# Substitutions in a nanobody against a DUF1795 domain-containing protein

The target was a DUF1795 domain-containing protein from Thermaceae.

Target sequence: MNKALMTLSVAVLCGALSLAQTQTAPEPRSVGDIPDSQAFVRYTNAEGGYSLEVPEGWARTVQGSSSEFAAKFNRLSLSLQKVTAMPTMQSVKTAELKILQKDRSVQVKSVKAVSLPSGSAVLIQFESQSQPNAVTGQRVALENDLYLLYKGGREIMLTLSAPKGADNVDAWKRMAHSFTWR

Starting nanobody, numbered sequentially along the chain: QVQLQESGGGLEQAGDSLRLSCAASGLTSIFSAIGWFRQAPGKEREFVAYIRVLGGGTYYTNSVKGRFTISRDNAKNTVYLQMNSLKPEDTAVYYCARRDEYSLKPFDDGNVYWGQGTQVTVSS

Here is the predicted structure of the unmutated complex.
Amino acid sequence: MNKALMTLSVAVLCGALSLAQTQTAPEPRSVGDIPDSQAFVRYTNAEGGYSLEVPEGWARTVQGSSSEFAAKFNRLSLSLQKVTAMPTMQSVKTAELKILQKDRSVQVKSVKAVSLPSGSAVLIQFESQSQPNAVTGQRVALENDLYLLYKGGREIMLTLSAPKGADNVDAWKRMAHSFTWR
Amino acid sequence: QVQLQESGGGLEQAGDSLRLSCAASGLTSIFSAIGWFRQAPGKEREFVAYIRVLGGGTYYTNSVKGRFTISRDNAKNTVYLQMNSLKPEDTAVYYCARRDEYSLKPFDDGNVYWGQGTQVTVSS
């Protein structure tokens, strides 16, 4: 990160010139990017009857058919419910969206039907806030992808969360598209 | 402004069933977990079960798996603990708790709201 390229600079410079205008508003120090070098391993939850690629080295908590993988504010979680019908864009309006919108920090960005290799799904994309840090009181703005995956009376809720502005599109797609029913 | 009110405790015989309720008021974070801890006389409070608001993921301590079931009624904002096949070892004060963090670590006391407790007594 030592981009003091301007310090050697030739320049002309007049060097004092620029340091002031290169100061932008401070960015949050939250680290939300999953690095391109992140290794992934295949995880299978036998009780839940599913498998997907998950980031290696994330803290994992597994109980029955439920799974969580976390690194700081980055989270992948899966939970299974028995349901009587496939989720649709209409059904989520009277169910999942109502739950989400009870959290006043939630701003729903889109609801769409998607096709995954594992089948049709509903994707809800929304922003939210973390709980406050217990010491500092600060909250982190979060981006969330929520997939509702259905097969034969079973619904998996797959949730991906990270600090807002993180560049995780490829990693999140990799995890969601690697999902398979077992 | 979170308030938790337990109900449903009582005296039961071994092998019987009992259902505890926890009514939660106030705004709920989608990343919250609501659940139950218990404290037997002379022992530390221990985790029993919890359920996540988003996704409904459930988690149980080993000694209650298969006997206890936690569930949530989203419309009533109420969490239930169905306690089947009760044992004398289940005798304790049961506390409803809400945890407002992403973590699945039920024993971290940061950002936890506690109810007042309800007594469950199981006689042999």

All structures and outcomes described here were predicted by computation, and none was measured.

## I30R and Y59F

The first mutant changed the binder's Ile30 in CDR1 and Tyr59 in CDR2. Their contacts were unknown, since the starting nanobody could not be placed reliably on the target.

The changes seemed to hurt predicted binding. The mutant's placement was also uncertain, leaving no structural explanation, and the starting sequence remained the baseline.

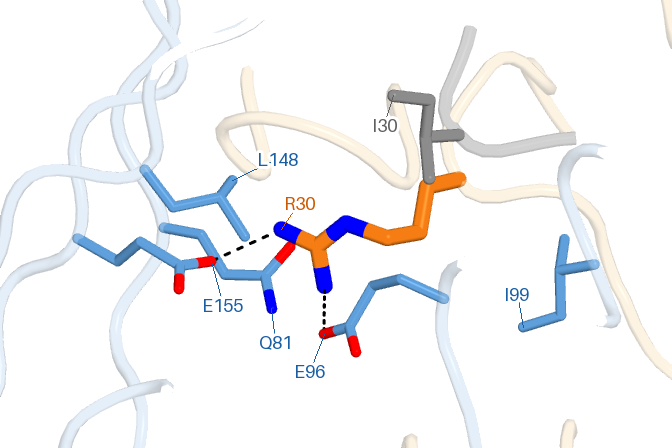
I30R near target Gln81, Glu96 and Ile99, with the old binder laid onto the new pose (old side chain gray, new orange, target residues blue). Here and below, any dashes link polar atoms that lie close in one sampled model; the description keeps to bonds found in a majority of the models.

## S103D

In CDR3, the binder's Ser103, whose contacts were likewise unknown, became aspartate.

Under S103D, predicted affinity went up, and this mutant became the baseline. The binder now had a definite pose, but its new aspartate made no consistent target contact, so direct interactions did not explain the gain.

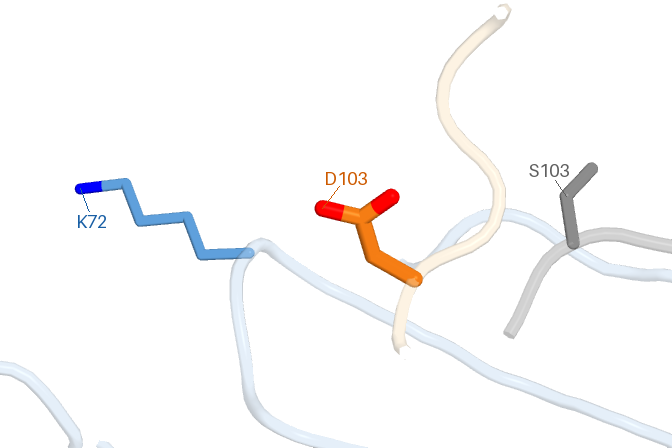
S103D and target Lys72, with the old binder laid onto the new pose.

## I30Y and Y102W

The binder's Ile30 lay against target Leu100, Asp103, Val106 and Phe126, with a backbone hydrogen bond to that aspartate. Its CDR3 Tyr102 touched target Phe73, Leu142 and Ser161, bonding to the backbones of Phe73 and Ser161.

In the I30Y/Y102W variant, predicted recognition was far better, and both substitutions were kept. Tyr30 preserved the isoleucine's contacts and added a hydrogen bond to target Ser128, while Trp102 met target Arg75 and bonded to Gln131. The pose shifted, bringing binder Phe31 against target Ser130 and Gln131. Tyrosine plausibly suited a hydrophobic patch with a polar rim, although its contribution was not isolated.

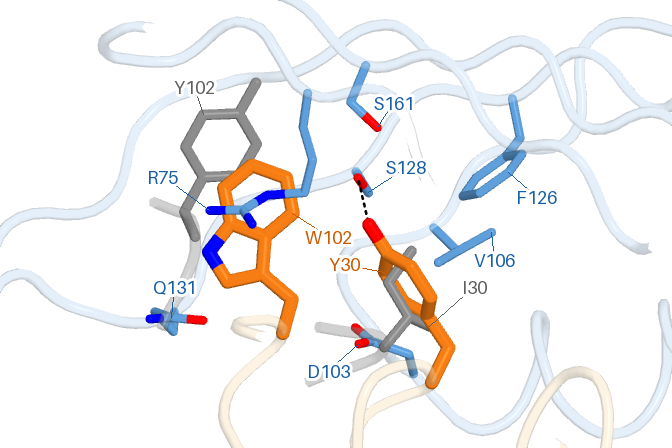
I30Y and Y102W with target Arg75, Phe126, Ser128 and Gln131.

## Y30I and G57S

The binder's Tyr30, bonded to target Ser128, reverted to isoleucine. Its CDR2 Gly57, which grazed target Ser66, Ser79 and Leu80, became serine.

With these substitutions, the binder was predicted to grip the target far worse, and neither was kept. Ser57 bonded to target Ser66, but the Ser128 bond disappeared and the pose moved. This supported a role for Tyr30, though replacing the glycine may also have cost something.

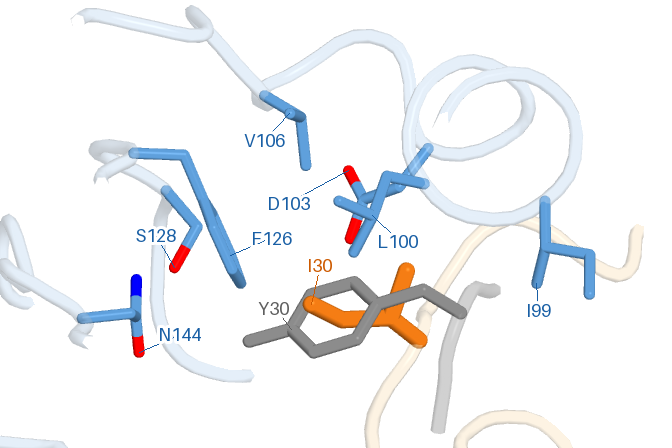
Y30I with target Leu100, Asp103, Phe126 and Ser128.

## F31H, G57A and D103Y

Before these substitutions, the binder's CDR1 Phe31 rested on target Ser130 and Gln131, its Gly57 skimmed target Ser79, and its Asp103 sat near the similarly charged target Glu68.

Predicted binding, given all three, stayed about level, and the baseline was retained. Tyr103 contacted target Glu68 and Arg75, and Ala57 met target Ser79, but His31 hardly reached target Gln131. Relief of charge repulsion may have offset the lost contacts.

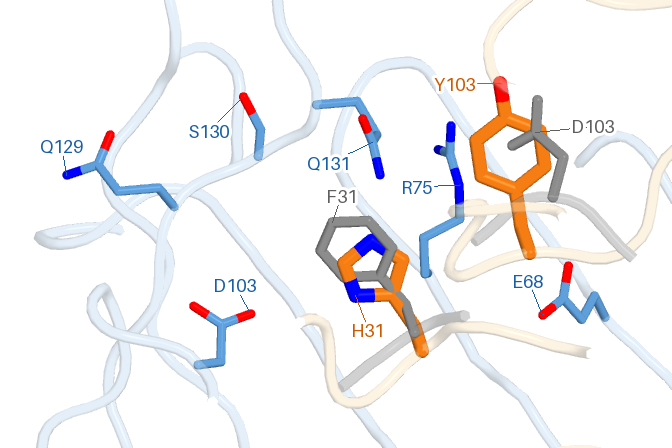
D103Y and F31H with target Glu68, Arg75, Ser130 and Gln131.

## E101P

Proline replaced the binder's Glu101, a CDR3 residue lying against target Gln131.

The E101P variant, modelled with the target, was seemingly a much weaker binder and was discarded. Pro101 contacted target Glu68 and Arg75 in a shifted pose, and binder Tyr30 lost its backbone bond to target Asp103. Proline restricts backbone geometry and probably reshaped the loop, with effects reaching CDR1.

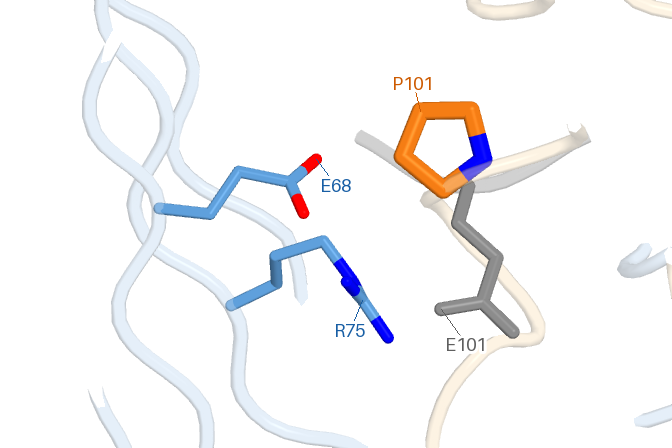
E101P with target Glu68 and Arg75, the old binder superimposed on the new pose.

## F31R, V53I and D103T

This mutant replaced the binder's Phe31, against target Ser130 and Gln131; its CDR2 Val53, just reaching target Ile99; and its Asp103, near target Glu68.

The changes seemed to help predicted binding, and all three entered the baseline. Ile53 packed against target Ile99, Thr103 met target Gln63, and binder Trp102 gained contact with target Met157. Better hydrophobic packing and less repulsion from Glu68 may have outweighed placing Arg31 near the positive target Arg75.

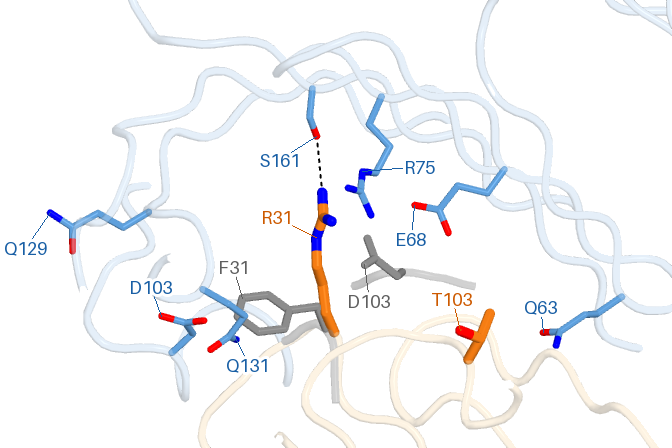
F31R and D103T with target Gln63, Glu68, Arg75 and Gln129.

## G56L

The binder's CDR2 Gly56, in faint contact with target Leu80 and Gln81, became leucine.

Under G56L, computed affinity went down sharply, so glycine stayed. Leu56 only brushed target Ser66 and Ser79, while binder Tyr50 lost its bond to target Gln63 and binder Trp102 left target Met157. The loop probably needed glycine's small size or backbone freedom.

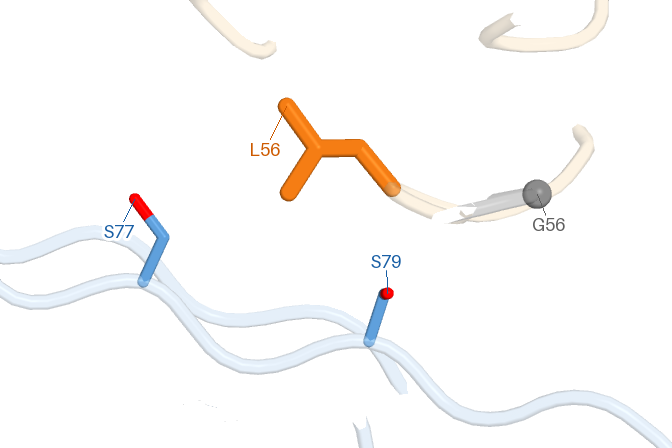
G56L with target Ser77 and Ser79, the old binder superimposed on the new pose.

## G57M

Methionine replaced the neighboring binder Gly57, which lightly touched target Ser79 and Leu80.

In the G57M variant, modelled recognition was poorer, and the baseline stood. Met57 lay against target Ser66 and Ser79, but binder Tyr50 again lost its bond to target Gln63. The added bulk may have disturbed the seating of CDR2.

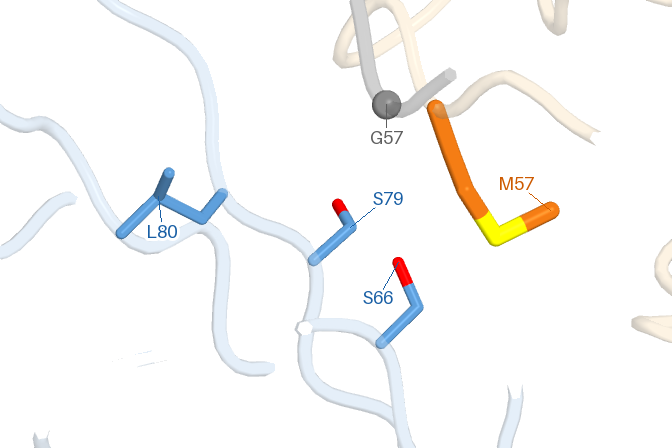
G57M with target Ser66, Ser79 and Leu80.

## Y50D, R52Y and I53Y

These substitutions all fell in CDR2, where Tyr50 bonded to target Gln63, Arg52 bonded to target Ser77 and touched Ser79, and Ile53 rested on target Ile99.

With all three, the binder was expected to grip the target worse, and none was kept. Tyr53 retained the Ile99 contact and bonded to target Lys102, but Asp50 and Tyr52 merely grazed Gln63. Losing the hydrogen bonds to the target's strands likely outweighed the gains.

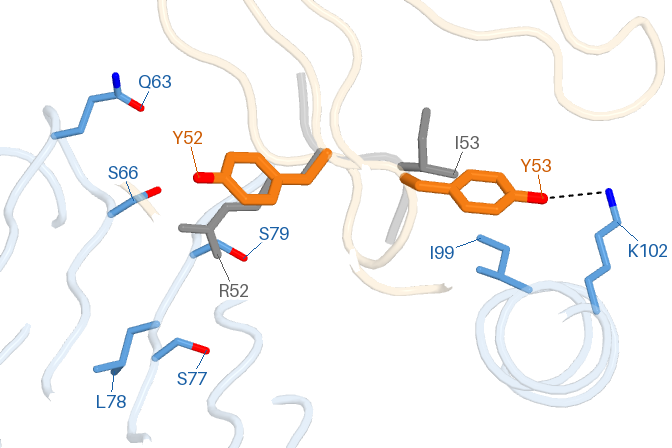
R52Y and I53Y with target Gln63, Ser77, Ile99 and Lys102.

## L54S and G56R

The binder's CDR2 Leu54, nestled among target Glu96, Ile99, Leu100 and Met157, became serine. Its Gly56, beside target Leu80 and Gln81, became arginine.

Predicted binding, given this pair, dropped steeply, and the baseline was unchanged. No reliable pose remained to inspect. Removing a hydrophobic anchor, crowding the glycine position, or both could have been responsible.

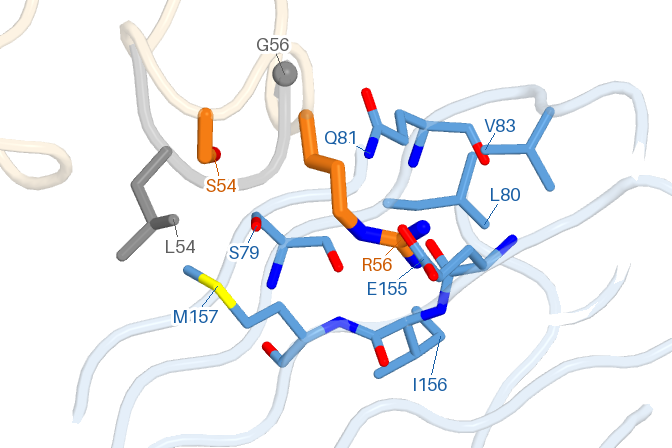
G56R and L54S laid onto the earlier pose, near target Leu80, Gln81 and Met157.

## L54I and D100G

Here the binder's Leu54, in that same patch, became isoleucine. Its CDR3 Asp100, which touched target Gln131 and made a backbone bond to it, became glycine.

The modelled L54I/D100G variant appeared to be a weaker binder and was set aside. Ile54 kept the leucine's partners and Gly100 kept the backbone bond, but the binder lost its Tyr50 bond to target Gln63 and its Trp102 contact with target Met157. Altered branching or a looser CDR3 might have unsettled the fit.

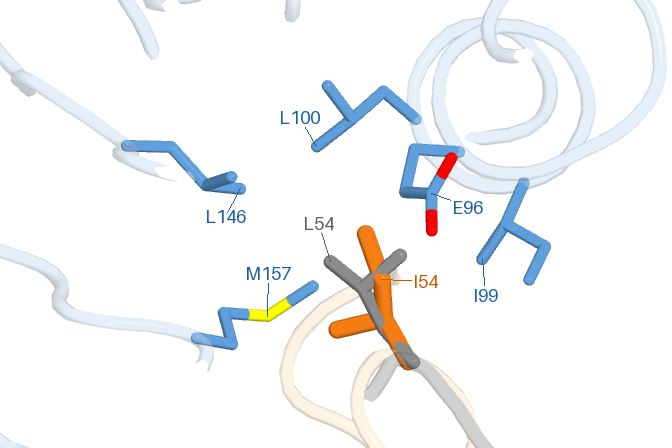
L54I with target Glu96, Ile99, Leu100 and Met157.

## Y50N and G57N

Asparagine replaced both the binder's Tyr50, bonded to target Gln63, and its Gly57, which skimmed target Ser79 and Leu80.

The changes seemed to hurt computed binding and were not carried forward. Asn57 bonded to Ser79, but Asn50 had no lasting target contact, probably because it was too short to reach Gln63.

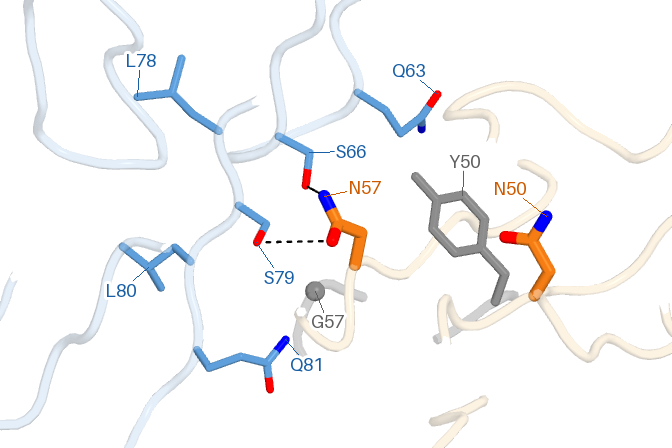
G57N and Y50N with target Gln63, Ser79 and Leu80.

## T28I and K105L

The binder's CDR1 Thr28 shared a backbone-to-backbone hydrogen bond with target Asp103, and its CDR3 Lys105 made a backbone bond to target Gln63.

Under T28I and K105L, predicted affinity went up, giving a new baseline. Both new residues made only glancing contacts. Elsewhere, binder Arg52 gained a salt bridge with target Glu68, and framework Asn74 and Asn77 engaged target Ile99 and Lys102, respectively. The benefit was therefore probably indirect.

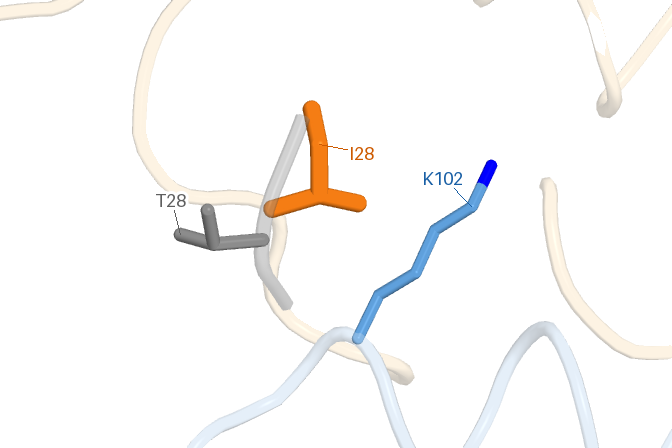
T28I with target Lys102.

## R31K

The binder's Arg31, by now hydrogen-bonded to the backbone of target Gln129, became lysine.

In the R31K variant, predicted recognition was far poorer, so arginine stayed. Lys31 only brushed target Gln129, Ser130 and Gln131, and losses elsewhere included the salt bridge from binder Arg52 to target Glu68. Since charge was conserved, arginine's reach and hydrogen-bonding geometry likely mattered in this baseline.

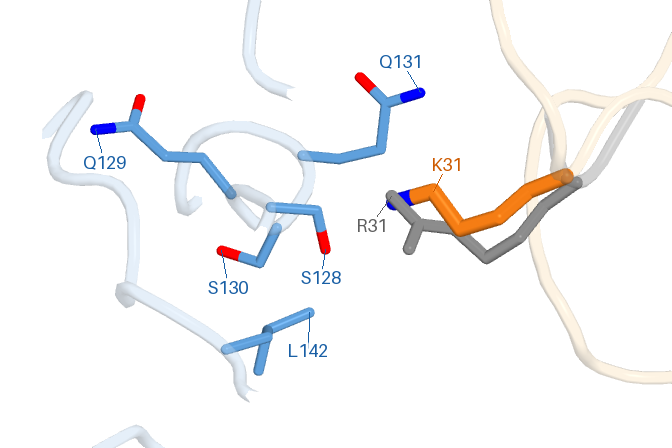
R31K with target Gln129, Ser130 and Gln131.

## L27Y, R52S and Y59V

The binder's CDR1 Leu27 rested on target Arg104, its Arg52 engaged target Glu68, Ser77 and Ser79, and its Tyr59 covered target Gln63 and Gly64.

With these three replaced, the binder was predicted to grip the target worse, and the baseline held. Tyr27 bonded to target Asp103 and Val59 still touched Gln63, but Ser52 had no stable partner. Losing the arginine's salt bridge was a plausible, though not isolated, cause.

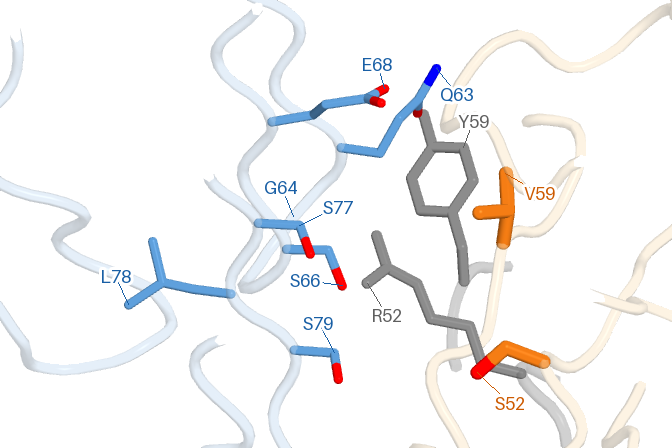
R52S and Y59V with target Gln63, Gly64, Glu68 and Ser77.

## G55T and W102H

The binder's CDR2 Gly55 lay lightly against target Ser79, Leu80, Gln81 and Met157, while its Trp102 packed against target Glu68, Ser77 and Met157.

Modelled binding, given G55T and W102H, dropped greatly, and both were rejected. Thr55 bonded to Ser79 and Gln81, but His102 sat against target Arg75 instead, and binder Leu54 lost Met157. The smaller ring, a crowded CDR2, or both may have spoiled the packing.

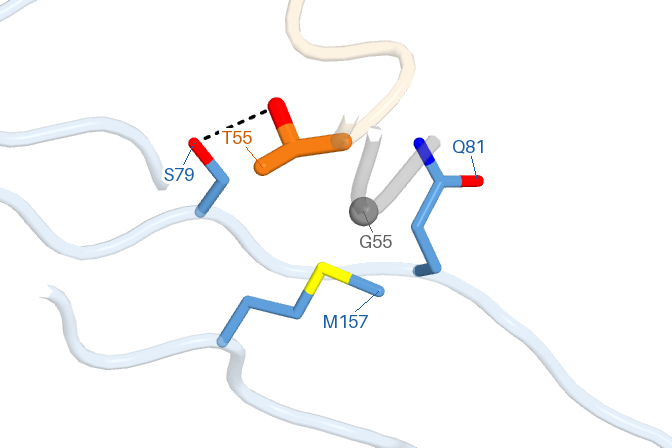
G55T with target Ser79, Gln81 and Met157.

## R31A, G55Y and G56N

This mutant replaced the binder's Arg31, bonded to target Gln129, along with its Gly55 and Gly56, which bordered target Leu80 and Gln81.

The variant, modelled in complex, was seemingly a far weaker binder and was dropped. It could not be placed with confidence, so contacts offered no explanation, although the result echoed earlier losses on replacing these residues.

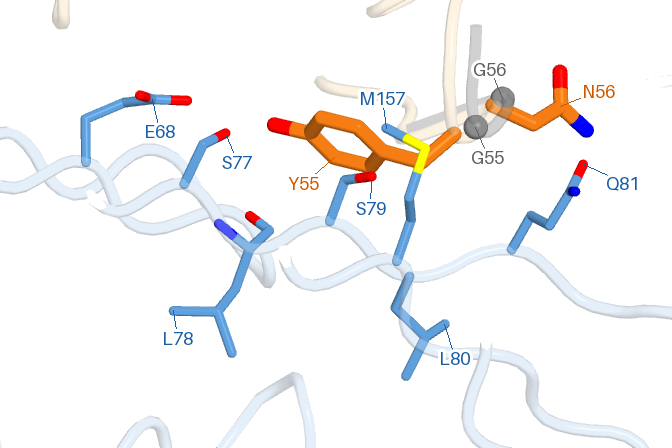
G55Y and G56N laid onto the earlier pose, near target Ser79, Leu80 and Gln81.

## The resulting design

The best design carried T28I, I30Y, F31R, V53I, Y102W, S103T (by way of aspartate) and K105L. It had a confidently modelled interface and was predicted to bind far better than the start.

Final sequence: QVQLQESGGGLEQAGDSLRLSCAASGLISYRSAIGWFRQAPGKEREFVAYIRILGGGTYYTNSVKGRFTISRDNAKNTVYLQMNSLKPEDTAVYYCARRDEWTLLPFDDGNVYWGQGTQVTVSS

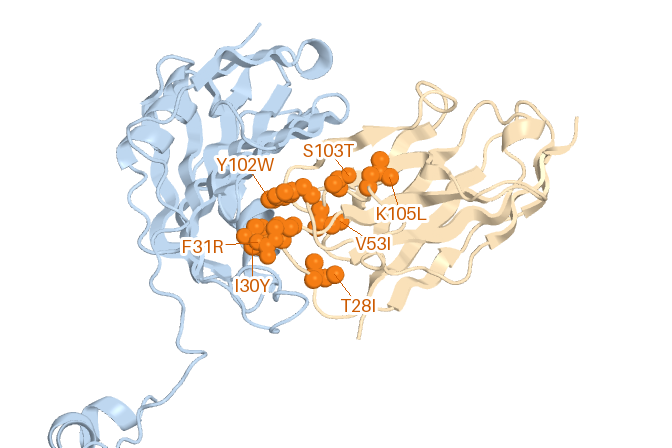
The final complex, with the target pale blue, the binder pale orange and side chains that differ from the start as orange spheres.

## What the predictions favored

The predictions favored large nonpolar or aromatic binder side chains at three sites: Tyr30 against target Leu100, Val106 and Phe126, with a hydrogen bond to Ser128; Leu54 against target Ile99, Leu100 and Met157; and Trp102 against target Glu68, Ser77 and Met157.

Around these, they favored long side chains able to form hydrogen bonds: binder Arg31 reaching the target's Gln129 backbone, Arg52 pairing with target Glu68 and Ser77, and Tyr50 bonding to target Gln63. The binder's Tyr59 and neutral Thr103 also met Gln63, while framework asparagines held target Lys102. Many of these preferences were inferred from combined substitutions.

The clearest things to avoid in the binder were proline at 101, lysine in place of Arg31, and bulky residues in the Gly55 to Gly57 stretch. Side chains added to that stretch often made local contacts while interactions elsewhere disappeared, so the predictions favored leaving it small and flexible.